The binding site on this YbjN domain-containing protein from Bacteroidales poses a mixed chemical problem. Its strands and helices expose aliphatic and aromatic side chains among charged ones, so a minibinder must cover greasy surface without burying unpaired charges. Every structure and effect described here is computed, and none rests on binding measurements.

Target: MIFKGINQSTLRDLLDEAGIATKKDDDGDLMTVLSADDDFPYDMIAWFMVEDNWLTIITRSFDFKVKDPYTVANEYNRTHRAVSCIAEDDAVFFKLGFLLDEEVSTQYVIENCLRFGVGCSWHSFADIWKAQNS

Starting binder: QELPNGFRTFKSSEDLIDYFASRIKEEGGSVEERLEVVERNLEKYSAILTPEEIEELIRRVEE

Structure prediction before any mutation:
Amino acid sequence: MIFKGINQSTLRDLLDEAGIATKKDDDGDLMTVLSADDDFPYDMIAWFMVEDNWLTIITRSFDFKVKDPYTVANEYNRTHRAVSCIAEDDAVFFKLGFLLDEEVSTQYVIENCLRFGVGCSWHSFADIWKAQNS
Amino acid sequence: QELPNGFRTFKSSEDLIDYFASRIKEEGGSVEERLEVVERNLEKYSAILTPEEIEELIRRVEE
Repeated sequence: MIFKGINQSTLRDLLDEAGIATKKDDDGDLMTVLSADDDFPYDMIAWFMVEDNWLTIITRSFDFKVKDPYTVANEYNRTHRAVSCIAEDDAVFFKLGFLLDEEVSTQYVIENCLRFGVGCSWHSFADIWKAQNS
Repeated sequence: QELPNGFRTFKSSEDLIDYFASRIKEEGGSVEERLEVVERNLEKYSAILTPEEIEELIRRVEE
């Protein structure tokens, strides 16, 4: 299917089709938690926001304290194209943005924005954790 | 990179409260120790839950 422009209602439908269960936070933004597992032992929170046809994904893990987070973020950004790593205090978080103001396929957004954004963030957290704890 | 196999996401605050309370109870400890865990992690819980929902989490960890 092809669509043009994105709002929160469209985003909710796409997240559901992507297999990503969400709820609204107190500000009304769609969010979820990916639960800890053997590969990454902390929860990851993901927010999915739309404004002016920009889809923004923020992923954060409050429980994961990162050693030397500014160096970690700089090295990450040097070696990754699509996802930005941001250091804050003793942690890092990830940010992606997609301008969806022209015709685009639902499959592109589902696979290359939503599933990719969540999956890449999760594996990036896991990679950093393994590097600091192995 | 793909989504992790068997990844689990949550569709409601009630499901998240159940998950968080179970995690805190699995760590063991007294009710006082569980409440200390909630307090130490208040930034995380406030990003996810409303104040009323955090009060419910507190009630659930006291069980």

The binder meets the target through an N-terminal loop and its first two helices. Each variant is built on and compared with the incumbent, the best design so far. Residues belong to the binder unless marked as the target's.

## Variant 1: Q1Y+R8P

In the N-terminal loop, Q1 touches target H123, and R8 forms a backbone hydrogen bond with target S35. Replacing both is predicted to diminish binding greatly. Y1 finds new contacts along target R115 to C120, but P8 loses the bond to target S35. Proline has no amide hydrogen to donate, which may explain the cost.

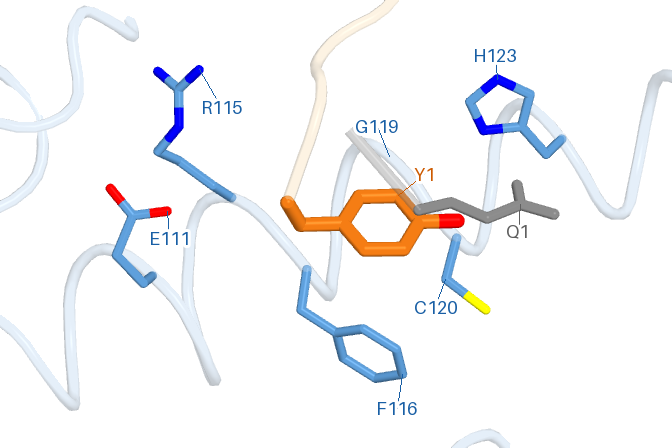
Q1Y near target R115, F116 and H123, with the old binder overlaid on the new pose (old side chain gray, new orange, target blue). Here and below, any dashes link polar atoms that lie close in one sampled model; a bond that most other predictions lack is treated as absent in the text.

## Variant 2: E43A+A47S

E43 and A47, in helix 2, both rest against target F62. The calculation strongly disfavors this pair and gives no reliable placement for the binder. Shortening one side chain and making the other polar may leave that aromatic ring poorly covered.

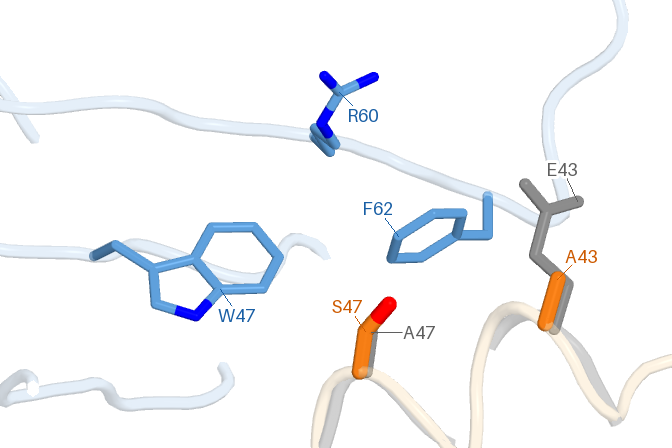
E43A+A47S with target W47, R60 and F62.

## Variant 3: Q1A+N41T

Q1 lies against target H123, while N41 in helix 2 only grazes target D63. The variant is predicted to bind much worse. Its position on the target is uncertain, so contacts cannot explain the loss.

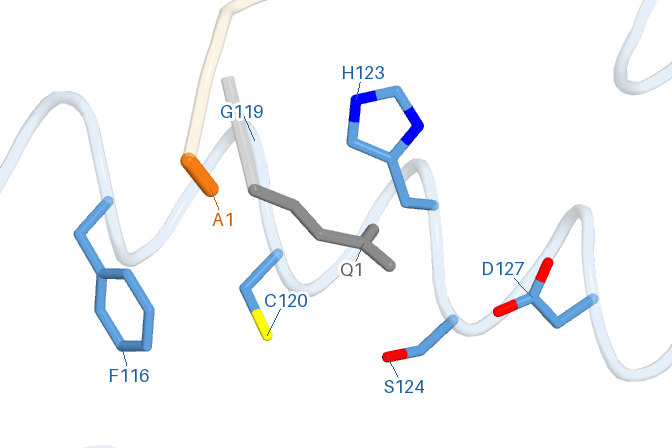
Q1A with target C120 and H123.

## Variant 4: A47S+T50I

A47 contacts target F62, and T50, just beyond helix 2, contacts target D26. The combination is predicted to be strongly deleterious. Both contacts survive and S47 adds target W47, but S13 loses its packing against target K23. The chemistry may be mismatched, with a hydroxyl beside aromatics and a hydrocarbon beside a carboxylate.

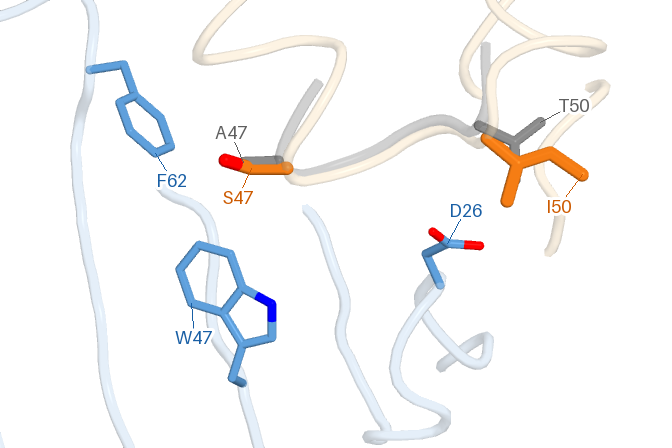
A47S+T50I with target D26, W47 and F62.

## Variant 5: L16G+K44T

L16 in helix 1 sits against target K23 and V33, while K44 in helix 2 touches target F62 and forms salt bridges with target D43 and D63. Predicted binding falls sharply, and no trustworthy complex emerges. Glycine offers no side chain for packing and threonine no charge, so either could be responsible.

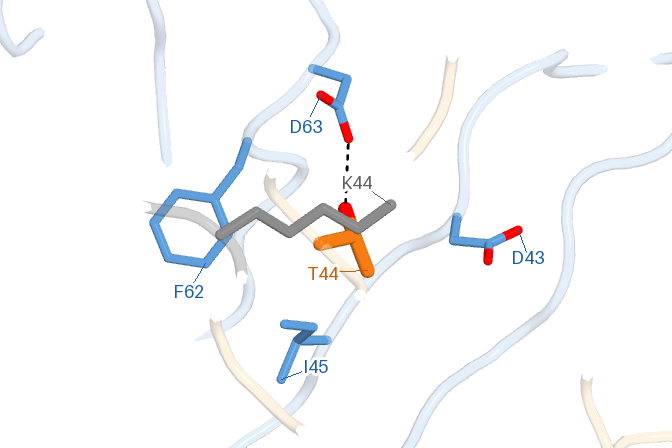
K44T with target D43, F62 and D63.

## Variant 6: L16V+N41F

L16 spans target K23 and V33, and N41 skims target D63. This pair is strongly disfavored by the calculation. V16 no longer reaches target V33, F41 finds no lasting partner, and R8 loses its backbone bond to target S35. Valine may be too short here, though its effect is not isolated.

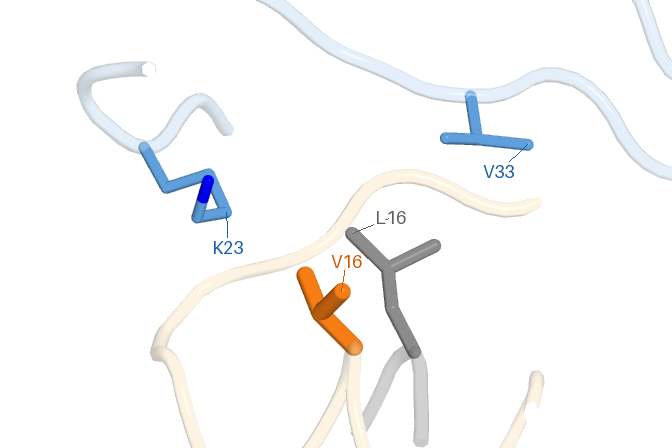
L16V with target K23 and V33.

## Variant 7: L3E+T50N

L3 nestles against target R115 and V118, and T50 meets target D26. The variant is predicted to bind better and becomes the incumbent. E3 only brushes target G19 and A21, and N50 hardly touches target D26. Q1 and P4 lose contacts, but F7 settles against target L34, G119 and W122. That aromatic packing may contribute, although neither substitution can be credited alone.

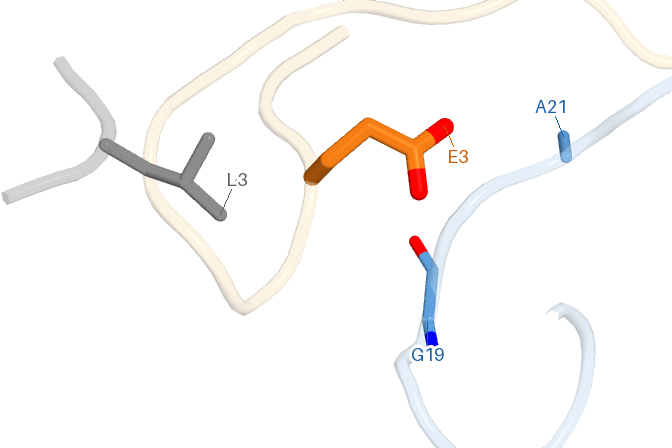
L3E with target G19 and A21, the old binder overlaid on the new pose.

## Variant 8: S13D

S13 in helix 1 hydrogen-bonds to target K23. Aspartate here is predicted to be highly deleterious. D13 touches the lysine but forms neither a hydrogen bond nor a salt bridge, and R8 and F10 lose backbone bonds to target S35 and T32. Geometry seems to matter more here than opposite charge.

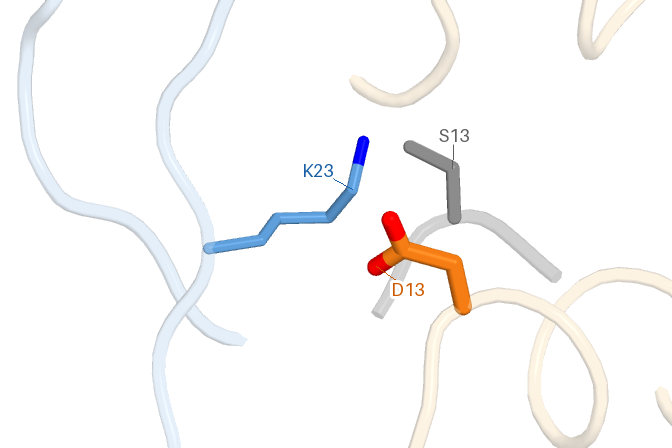
S13D with target K23.

## Variant 9: E2P+F7P

In the incumbent's loop, E2 has no persistent partner, while F7 touches target L34, G119 and W122. The two prolines are predicted to boost binding, and this variant takes over as incumbent. P2 stays free, and P7 meets target L34, S35 and W122. R8 and Y19 gain hydrogen bonds to target S35 and A36, while T9 and F10 lose theirs to target A21 and T32. Proline restricts the backbone, so the pair may hold the loop in a suitable shape.

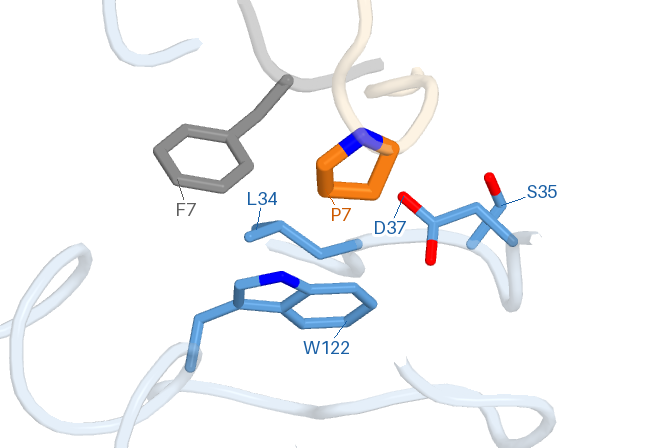
F7P with target L34, S35 and W122, the old binder overlaid on the new pose.

## Variant 10: F10M+I48V

F10 covers target V33 and S35. I48 in helix 2 contacts target M31, V33 and I45, and its backbone hydrogen-bonds to target K23. The variant is predicted to bind far worse. M10 makes only glancing contacts, and V48 keeps the hydrogen bond but loses target V33. Uncovering this valine from two sides is a plausible cause.

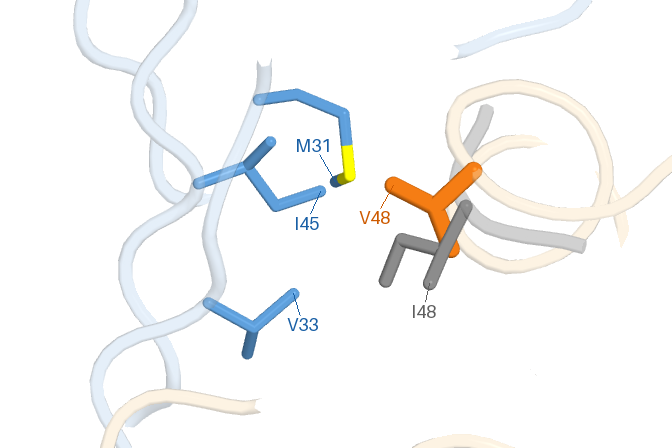
I48V with target M31, V33 and I45.

## Variant 11: F10N

This substitution alone replaces the ring lying over target V33 and S35. It is predicted to diminish binding severely. N10 scarcely reaches either residue, and R8 loses a hydrogen bond to target S35. A small polar amide probably cannot supply the ring's nonpolar surface.

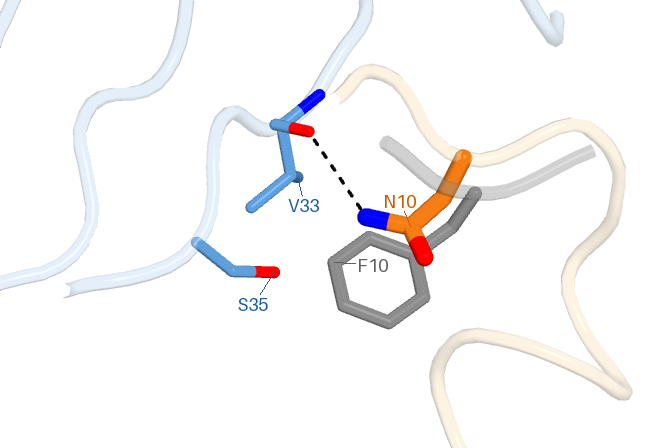
F10N with target V33 and S35.

## Variant 12: N41V+P51N

N41 and P51, the latter in helix 3, lightly touch target D63 and D26, respectively. The calculation heavily disfavors the pair and cannot place the binder with confidence. Such marginal contacts do not explain the loss, which might instead involve the binder's own fold.

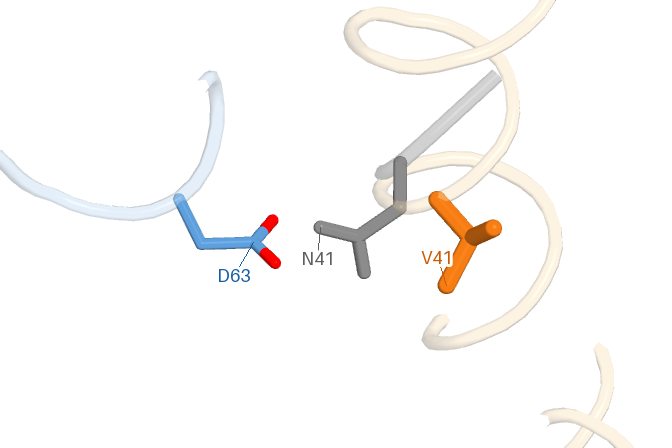
N41V with target D63, the variant overlaid on the earlier design's pose.

## Variant 13: A47K+I48F

A47 abuts target F62, and I48 fits against target M31, V33 and I45. Enlarging both is predicted to be very deleterious. K47 still touches target F62, but F48 trades target M31 for D43, and K44 loses its salt bridge to that aspartate. The extra bulk may disturb how helix 2 sits.

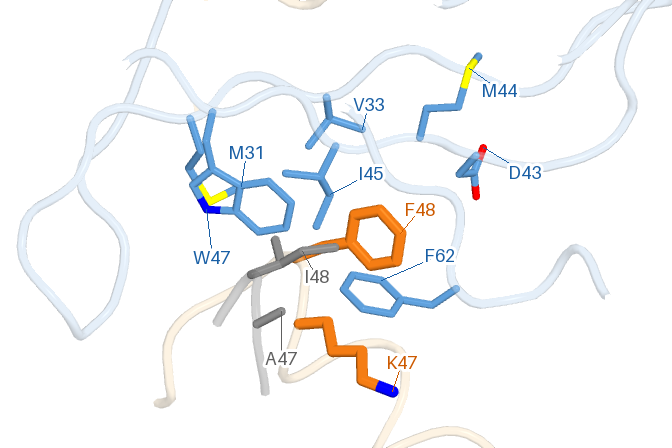
A47K+I48F with target M31, V33, D43, I45 and F62.

## Variant 14: F10Y+E43D

F10 lies on target V33 and S35, and E43 on target F62. Although both substitutions are conservative, the variant is predicted to bind much worse. Y10 retains only target S35, and the binder's shorter D43 hardly reaches target F62. Lost packing at either position could account for this.

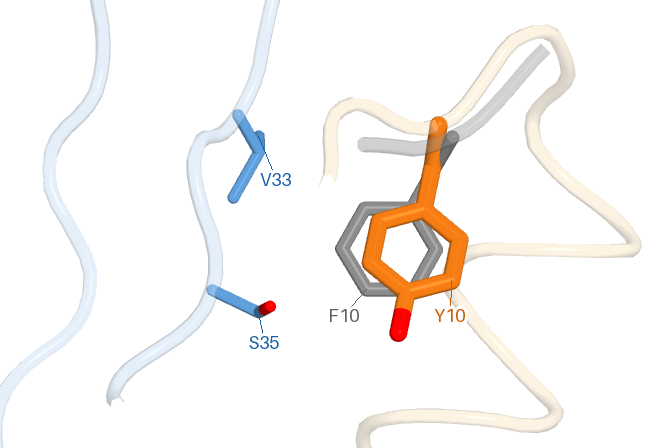
F10Y with target V33 and S35.

## Variant 15: E3L

E3 has no stable target contact in the incumbent. Restoring leucine is predicted to be beneficial, making this the new incumbent. L3 again meets target R115 and V118, Q1 contacts target C120 and H123, and the P2 backbone hydrogen-bonds to target H123. Leucine probably anchors the loop's tip on the nonpolar parts of this helix. Variant 7 may therefore have gained despite L3E, though the loop has since changed.

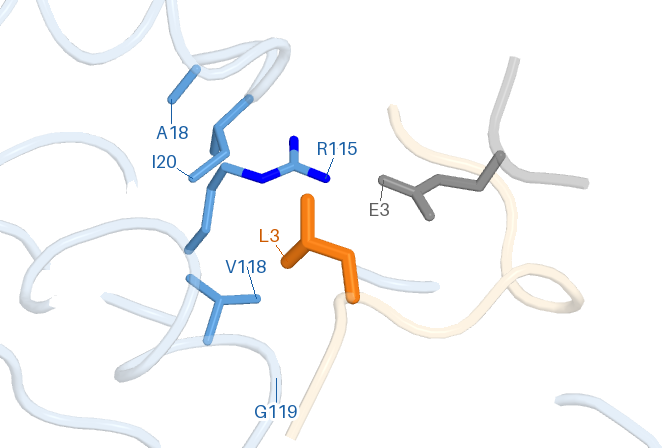
E3L with target R115 and V118, the old binder overlaid on the new pose.

## Variant 16: F10Y

The ring over target V33 and S35 gains a hydroxyl, this time with no accompanying substitution. The calculation strongly disfavors it. Y10 keeps both contacts and adds a backbone bond to target T32, but P4, P7 and Y19 lose contacts with target L34, D37 and A36, respectively. Accommodating the hydroxyl may shift the loop, although the contacts give no clear explanation.

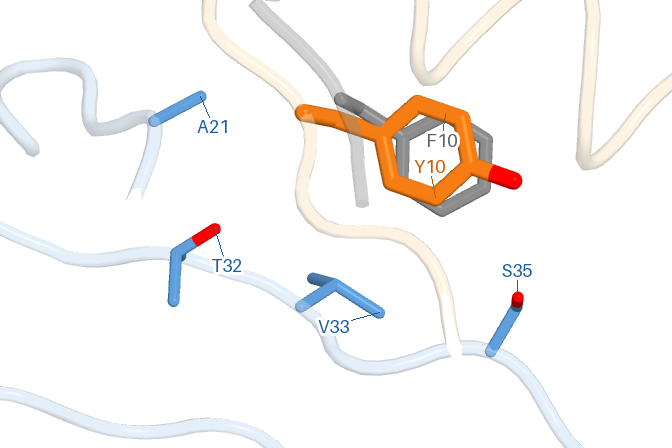
F10Y with target A21, T32, V33 and S35.

## Variant 17: P4V+F10A

P4 touches target L34 and W122, and F10 covers target V33 and S35. Together the substitutions are predicted to diminish binding greatly. V4 makes no lasting contact, A10 only faint ones, and Q1 and P2 let go of target H123. The loop seems to lose two nonpolar supports at once.

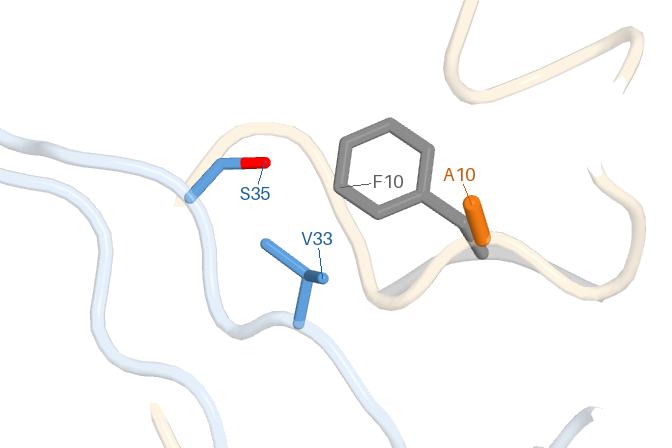
F10A with target V33 and S35.

## What the target wants

The best design overall is variant 15, which carries E2P+F7P+T50N and is predicted to bind far better than the start, with a confidently modelled interface.

Final binder: QPLPNGPRTFKSSEDLIDYFASRIKEEGGSVEERLEVVERNLEKYSAILNPEEIEELIRRVEE

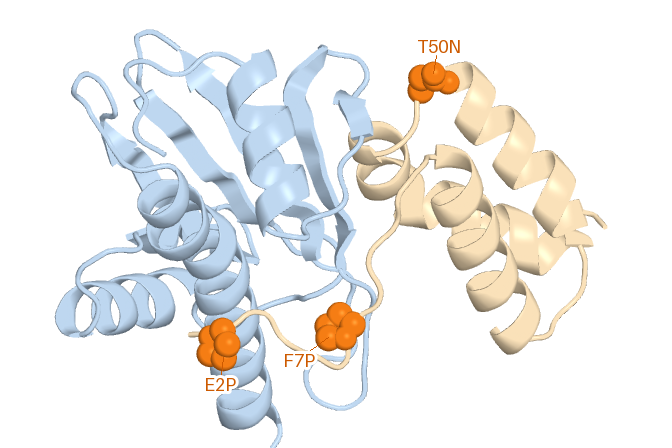
The final complex, with the target pale blue, the binder pale orange and side chains that differ from the start as orange spheres.

The predictions favor a proline-rich loop with nonpolar anchors: L3 against target R115 and V118, P4 and P7 against target L34 and W122, and a backbone at position 8 that can bond to target S35. At position 10 they favor phenylalanine, and even tyrosine fares poorly.

On the helices, they favor serine over aspartate at position 13, beside target K23. The best design also keeps L16 and I48 around target V33, and E43 and A47 against target F62, although these were changed only in pairs. K44 pairs with target D43 and D63, while Y19 and R23, never varied, also engage target D43.

The calculations argue against shrinking the nonpolar anchors, crowding positions 47 and 48, or assuming that an opposite charge will yield a salt bridge.